The target was a tail terminator protein from Caudoviricetes, the tailed phages.

Target sequence: MTVQIIVPNDAEQAVIDELEARGYADAATIIPETKPQLFFRVLSVGGTQRDLVTDTPTMTIETFATLESTASQTANLVVGLLQAAARSGRMGGVPCYGLQVVSLPQNYPLPSVPTHKRYITTIAPALRRAVVNL

Starting minibinder sequence: NQLLINFFEQRLEFLEEQIERLENAPPEASEEERAEFKSAMENIREDFEELLQYSPSFEPLAPVFGDPNREVSVADLKELARLIREAIARLAQ

Backbone model:
Amino acid sequence: MTVQIIVPNDAEQAVIDELEARGYADAATIIPETKPQLFFRVLSVGGTQRDLVTDTPTMTIETFATLESTASQTANLVVGLLQAAARSGRMGGVPCYGLQVVSLPQNYPLPSVPTHKRYITTIAPALRRAVVNL
Amino acid sequence: NQLLINFFEQRLEFLEEQIERLENAPPEASEEERAEFKSAMENIREDFEELLQYSPSFEPLAPVFGDPNREVSVADLKELARLIREAIARLAQ
Repeated sequence: MTVQIIVPNDAEQAVIDELEARGYADAATIIPETKPQLFFRVLSVGGTQRDLVTDTPTMTIETFATLESTASQTANLVVGLLQAAARSGRMGGVPCYGLQVVSLPQNYPLPSVPTHKRYITTIAPALRRAVVNL
Repeated sequence: NQLLINFFEQRLEFLEEQIERLENAPPEASEEERAEFKSAMENIREDFEELLQYSPSFEPLAPVFGDPNREVSVADLKELARLIREAIARLAQ
């Protein structure tokens, strides 16, 4: 007997895929050992279930760049790009119904990565769940 | 009923955002704006199949949202929004 269950989608991968589609290929859930001049760490930090098939994960997007102006300007562009993705109804191929910007980019250096400036953005996209057949 | 109301409300919010953008759009849409609208309509069409499973009241709009060759108008979107609002109202009673 096959059973269908409805589970949270991979929100981190959804945002990473959207950044890649928009030309920002150096996005991951970890800080790489070899650091490009511009890269991103995308982390899901909780959130809520909205309905039987939709979640609103709370996520941070850290924009790292060797130049502070690049980090700041790119972080602002990322907010706009992710808002445009939500308007189009998709986040990295996952159906998306909206985006809350919980926090605009914050200038927040990370002492363990002194070569780069860091801006932190907090968002909550409304993402459709995945169907899994067991 | 609250989870189903949440489902309808999330889709209604998305739909109303699209209606507002179309009503406030400048006369000449850019390539990017057209692509965004097309993608949003694909999302709405996918949801429409699920809406039909919840209520036959959506059936009159099947010729619009069920036909990928049929252009969706602002009036069509407004009618869908009206039907979703009615569905929410029935569930809230």

The site on the target combined a strand-and-loop stretch from Arg50 to Thr54, strand residues including Tyr97 and Arg128, and a helix running into a loop from Arg87 to Arg90. The binder lay against it with its first two helices. All structures and outcomes here were computed, not measured.

## Step 1: Phe14

The first swap was phenylalanine 14 to histidine, in helix 1, where the phenyl ring rested against the target's Gly89 and Tyr97. Against the starting design, it likely lost heavily on binding. No reliable pose emerged, but a smaller, more polar ring may have suited this patch poorly. The starting design remained the incumbent, the best so far and the basis for the next swap.

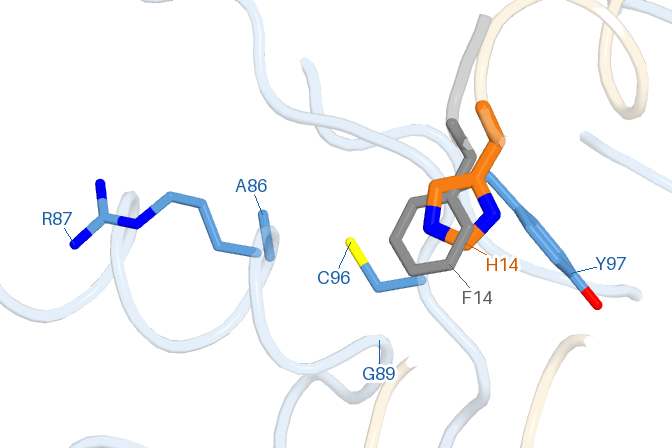
Phenylalanine 14 (gray) to histidine (orange), with target residues including Gly89 and Tyr97 in blue. Each close-up shows one of several predicted models, with close polar atoms joined by dashes; the text counts only contacts that most of the models share.

## Step 2: Glu9

Next came glutamate 9 to serine, at a helix 1 position that only grazed the target's Arg50. Predicted binding was flat, and the incumbent stayed. Serine grazed Arg50 too, suggesting that the acid had contributed little.

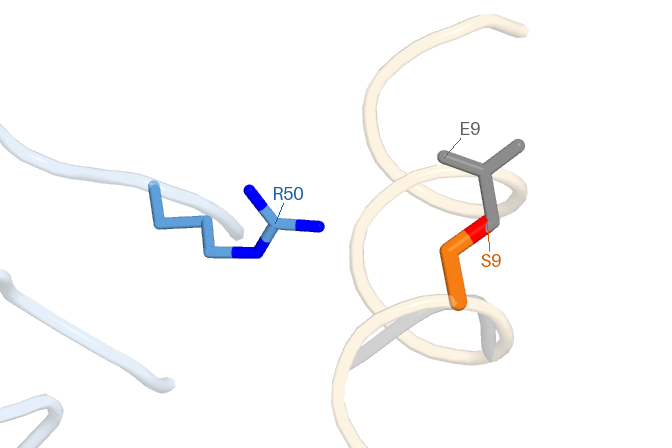
Glutamate 9 to serine, near the target's Arg50.

## Step 3: Leu3

Leucine 3 to phenylalanine changed a residue early in helix 1 that lay against the target's Asp51 and Leu52. The swap was expected to leave an equally good binder and was not kept. The ring also reached the target's Gln49 and Arg50, but the wider footprint brought no apparent benefit.

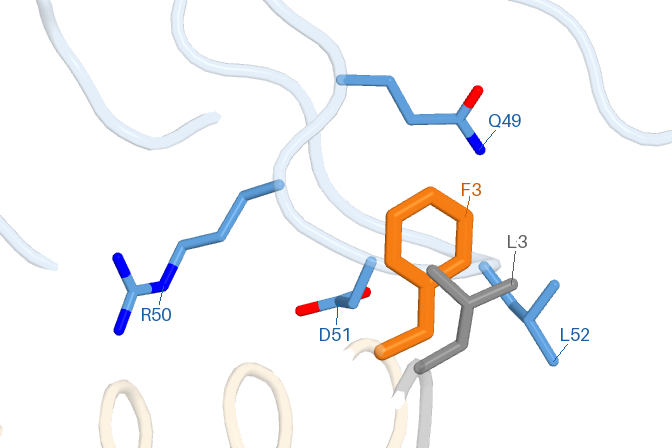
Leucine 3 to phenylalanine, with the target's Gln49, Arg50, Asp51 and Leu52.

## Step 4: Arg11 and Glu13

This step paired arginine 11 to tryptophan with glutamate 13 to glutamine, both in helix 1. Arg11 had formed a salt bridge with the target's Asp51 and hydrogen bonds with its Thr54 and Tyr97, while Glu13 had bridged to its Arg50. With both swaps, the modelled grip was far worse, and the incumbent stood. The variant could not be placed reliably. Neither neutral replacement could form a salt bridge, and tryptophan added bulk, so either swap might have been responsible.

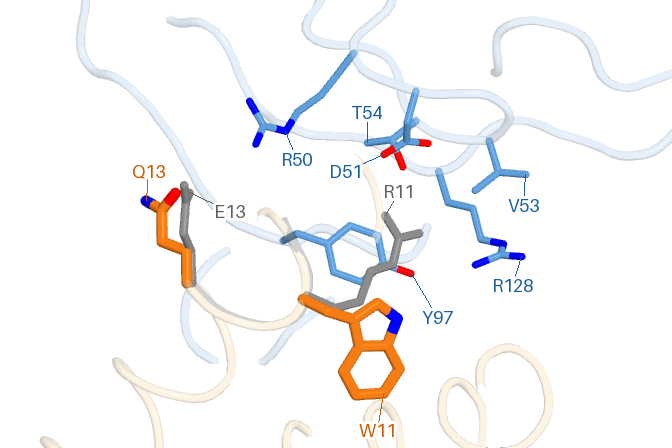
Arginine 11 to tryptophan and glutamate 13 to glutamine, overlaid on the earlier pose beside the target's Arg50, Asp51, Thr54 and Tyr97.

## Step 5: Leu3 and Gln10

Leucine 3 to glutamine came with glutamine 10 to leucine. From helix 1, Leu3 had touched the target's Asp51 and Leu52, while Gln10 had hydrogen-bonded to its Arg50 and leaned on its Tyr97. Against the incumbent, the pair likely won on binding by a wide margin and was carried forward.

Gln3 kept its neighbours and added a hydrogen bond to the Leu52 backbone. Leu10 gave up the hydrogen bond but still met Arg50 and Tyr97, and now reached the target's Thr54 and Ala126. Leucine plausibly suited the methyl groups and aromatic ring gathered there, though neither swap was tested alone.

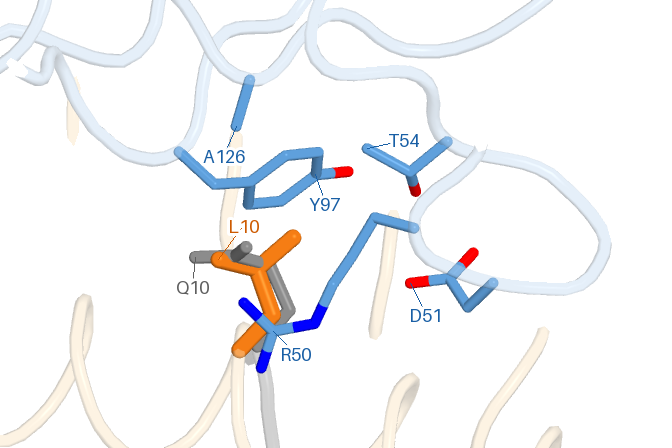
Glutamine 10 to leucine, among the target's Arg50, Thr54, Tyr97 and Ala126.

## Step 6: Phe14

Phenylalanine 14 to isoleucine returned to the ring beside the target's Gly89 and Tyr97. Computed binding was sharply down against the new incumbent, and the swap was dropped. Ile14 touched only Tyr97. Elsewhere, Leu10 lost the target's Ala126, and the binder's Gln18 lost its hydrogen bond to the target's Arg87 backbone. Hydrophobicity alone apparently could not replace the ring's shape and reach.

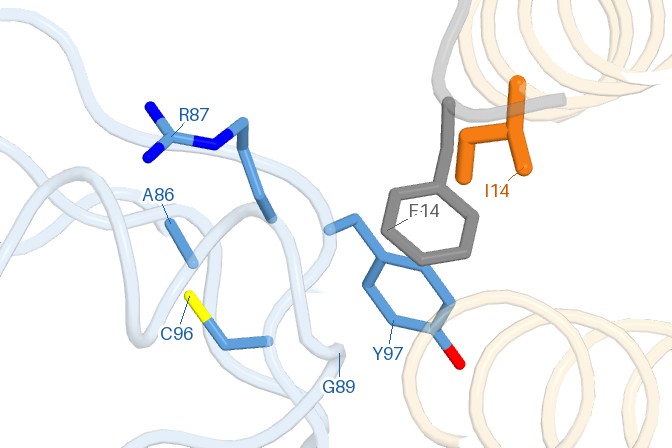
Phenylalanine 14 to isoleucine, near the target's Arg87, Gly89 and Tyr97.

## Step 7: Glu32 and Ala40

In helix 2, glutamate 32 to aspartate accompanied alanine 40 to glutamine. Glu32 had brushed the target's Arg22, and Ala40 had sat against its Ser88, their backbones hydrogen-bonded. The swaps left what was predicted to be a much weaker binder, and neither was kept. Asp32 made no lasting contact. Gln40 still touched Ser88 but bonded instead to the target's Arg87 backbone, which the binder's Gln18 released. The longer side chain may have disturbed a close fit, although its effect was not isolated.

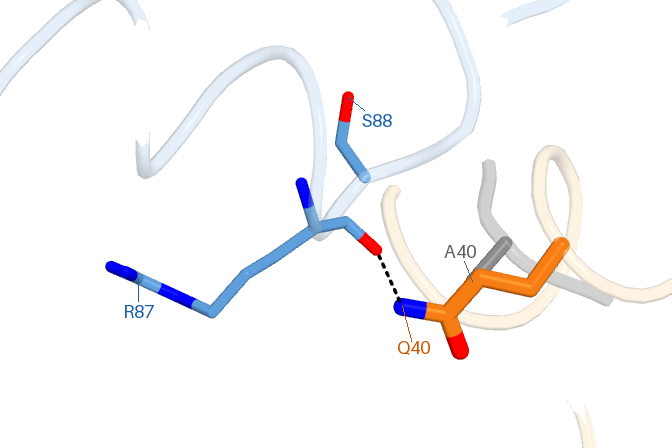
Alanine 40 to glutamine, beside the target's Arg87 and Ser88.

## Step 8: Leu10 and Glu46

Leucine 10 to phenylalanine was combined with glutamate 46 to arginine. Leu10 had nestled among the target's Arg50, Thr54, Tyr97 and Ala126, while Glu46, in helix 2, had formed a salt bridge with its Arg90. With these swaps, the predicted grip was far worse, so the incumbent held.

Phe10 kept the same partners, but Arg46 put a positive charge near the target's Arg90 and Arg128. Despite some new contacts elsewhere, the binder's Asn6 and Gln18 lost their hydrogen bonds to the target backbone. Repulsion, crowding by the ring or both could explain the result.

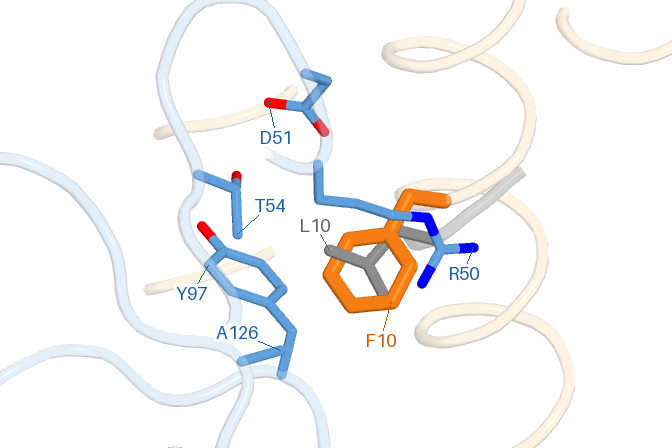
Leucine 10 to phenylalanine, among the target's Arg50, Thr54, Tyr97 and Ala126.

## Step 9: Glu9

Glutamate 9 to leucine revisited the glancing contact with the target's Arg50. It likely tied with the incumbent on binding and was set aside. Leucine, like serine, only skimmed Arg50, so the position seemed too peripheral for its chemistry to matter.

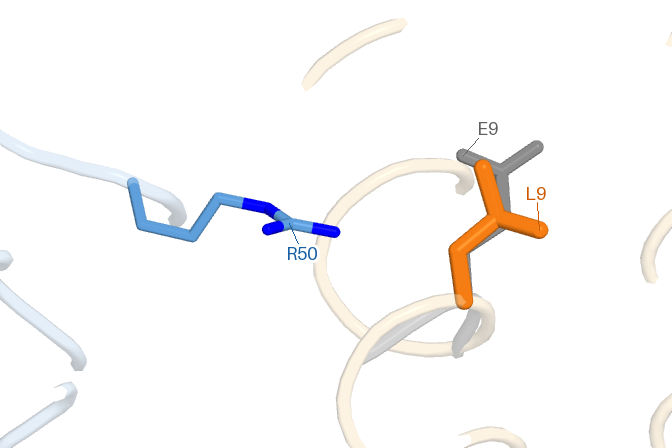
Glutamate 9 to leucine, near the target's Arg50.

## Step 10: Phe7

Phenylalanine 7 to tryptophan enlarged a helix 1 ring that lay on the target's Asp51 and Val53. Predicted binding was down, and Phe7 stayed. Tryptophan kept Asp51 but lost Val53, perhaps because the indole could not settle against that small hydrophobic side chain.

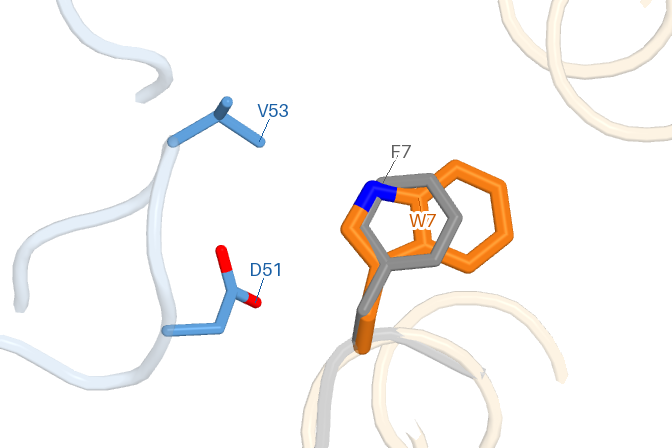
Phenylalanine 7 to tryptophan, with the target's Asp51 and Val53.

## Step 11: Phe14

Phenylalanine 14 to methionine put a flexible chain where the ring had met the target's Gly89 and Tyr97. This was expected to leave a far weaker binder and was not retained. Like isoleucine, methionine held Tyr97 and missed Gly89. Glycine leaves its backbone exposed, and a flat, nonpolar ring probably covered it better.

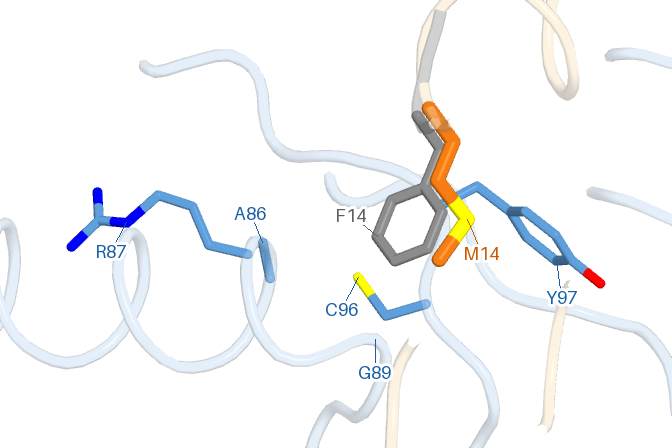
Phenylalanine 14 to methionine, near the target's Gly89, Cys96 and Tyr97.

## Step 12: Phe14 and Arg21

Phenylalanine 14 to methionine was repeated alongside arginine 21 to tyrosine. Phe14 had spanned the target's Gly89 and Tyr97, and Arg21, further along helix 1, had sat against its similarly charged Arg87. With the pair, the computed grip was far worse than the incumbent's, and both were discarded. Tyr21 touched Arg87 without the repulsion, and the binder's Glu13 regained its earlier salt bridge to the target's Arg50. Met14 again missed Gly89, and those changes apparently could not compensate.

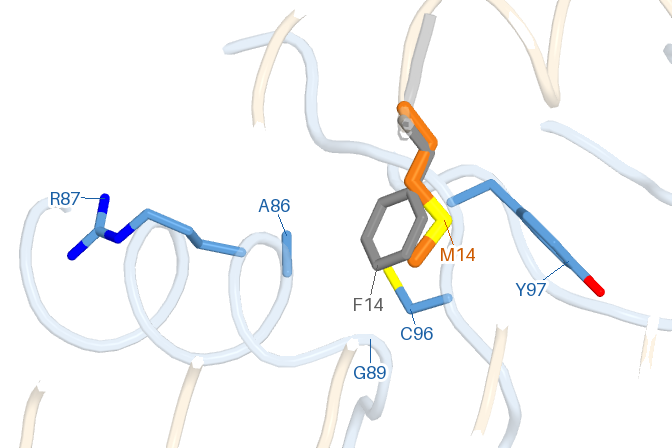
Phenylalanine 14 to methionine in the paired swap, near the target's Arg87, Gly89 and Tyr97.

## Step 13: Asp47

Aspartate 47 to serine shortened a helix 2 residue that had touched and hydrogen-bonded to the target's Tyr97 and formed a salt bridge with its Arg128. Against the incumbent, the variant likely won on binding, and it became the new incumbent.

Ser47 scarcely reached Tyr97, while the binder's Glu13 recovered its bridge to the target's Arg50. These contacts did not readily explain the gain. Possibly, stripping water from the carboxylate had cost more than its interactions repaid.

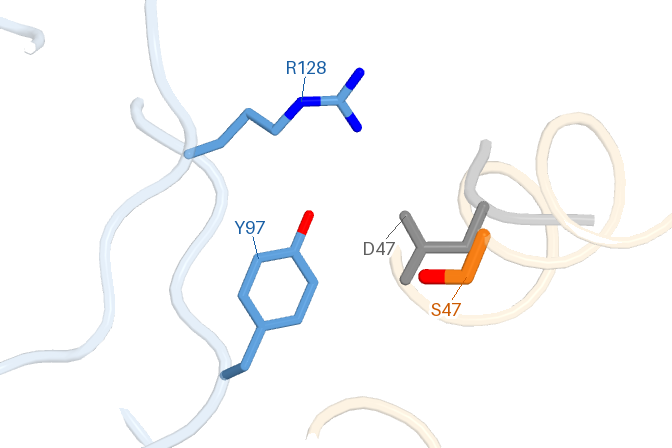
Aspartate 47 to serine, with the target's Tyr97 and Arg128.

## Step 14: Glu28

Glutamate 28 to aspartate altered a binder loop residue with no persistent target contact. Modelled binding was level with the incumbent, which stayed. Aspartate found no steady partner either, probably explaining the indifference.

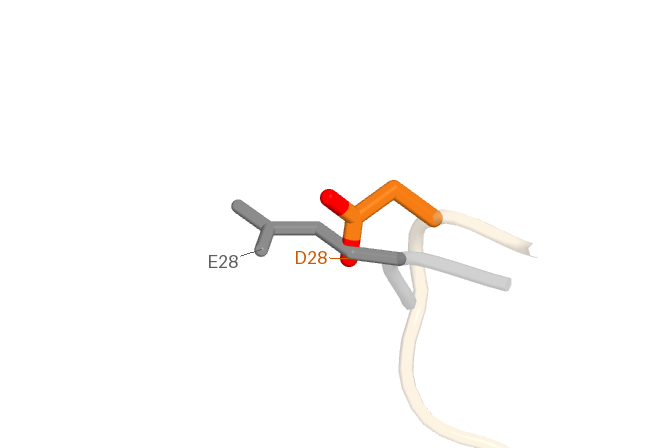
Glutamate 28 to aspartate, with no target residue near enough to draw.

## Step 15: Asn6 and Asn43

Asparagine 6 to threonine in helix 1 came with asparagine 43 to alanine in helix 2. Both asparagines had hydrogen-bonded to the target backbone, Asn6 at Arg50 and Asn43 at Gly89 and Cys96. The swaps were predicted to leave a much weaker binder and were dropped. There was no trustworthy pose to inspect. Removing the amides plausibly loosened the helices from the target, but the two effects could not be separated.

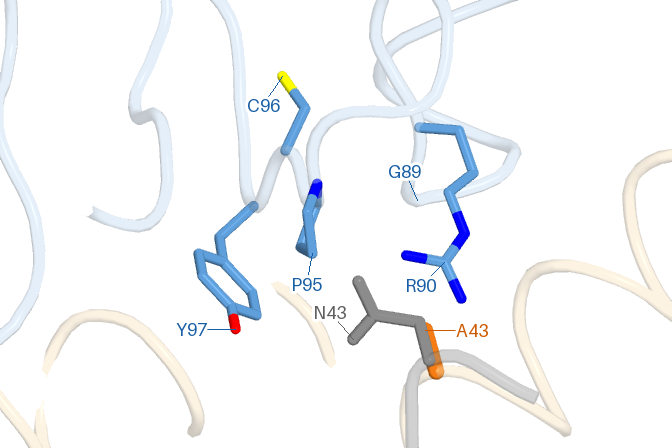
Asparagine 43 to alanine, near the target's Gly89, Cys96 and Tyr97.

## Step 16: Glu20

Glutamate 20 to alanine trimmed a helix 1 residue that had no stable partner on the target. With alanine, the predicted grip was about the same, and the incumbent remained. Ala20 also stayed clear of the target, so this charge seemed dispensable.

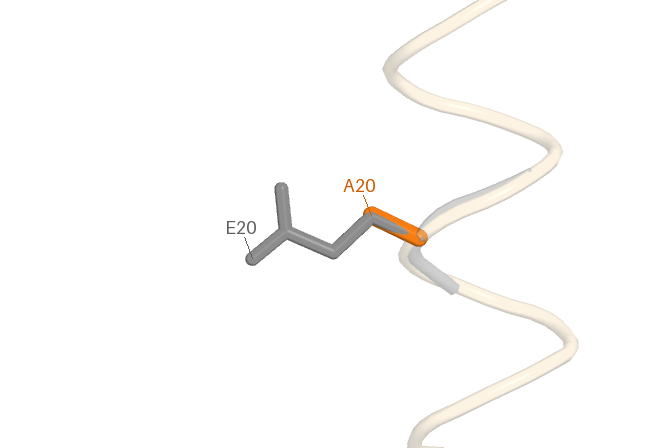
Glutamate 20 to alanine, with no target residue within drawing distance.

## What the predictions favored

The best design came from step 13 and carried leucine 3 to glutamine, glutamine 10 to leucine and aspartate 47 to serine. Its interface was confidently modelled, and its predicted binding was far better than at the start.

Final sequence: NQQLINFFELRLEFLEEQIERLENAPPEASEEERAEFKSAMENIRESFEELLQYSPSFEPLAPVFGDPNREVSVADLKELARLIREAIARLAQ

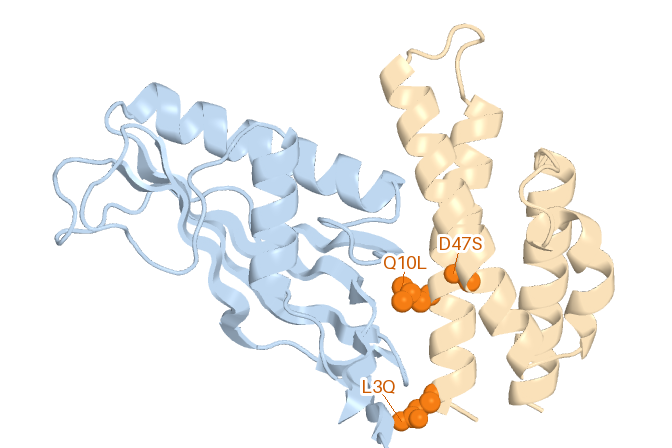
The final complex, with the target pale blue, the binder pale orange and the changed side chains as orange spheres.

The predictions favored closely fitting nonpolar side chains on helix 1. The clearest case was Phe14, over the target's Gly89 and Tyr97, where histidine, isoleucine and methionine all fared far worse. Phe7 was preferred to tryptophan beside the target's Val53, and Leu10 and Gln3 were favored as a pair. On helix 2, a small, neutral serine was preferred to aspartate at position 47. Positions 9, 20 and 28 tolerated the swaps tried.

On the less direct evidence of paired swaps, the predictions also favored keeping the binder's Asn6 and Asn43 amides against the target backbone, a small Ala40, and complementary charges at Arg11, Glu13 and Glu46. They argued against extra bulk at positions 10 and 40, and against a positive charge at position 46, facing the target's Arg90 and Arg128.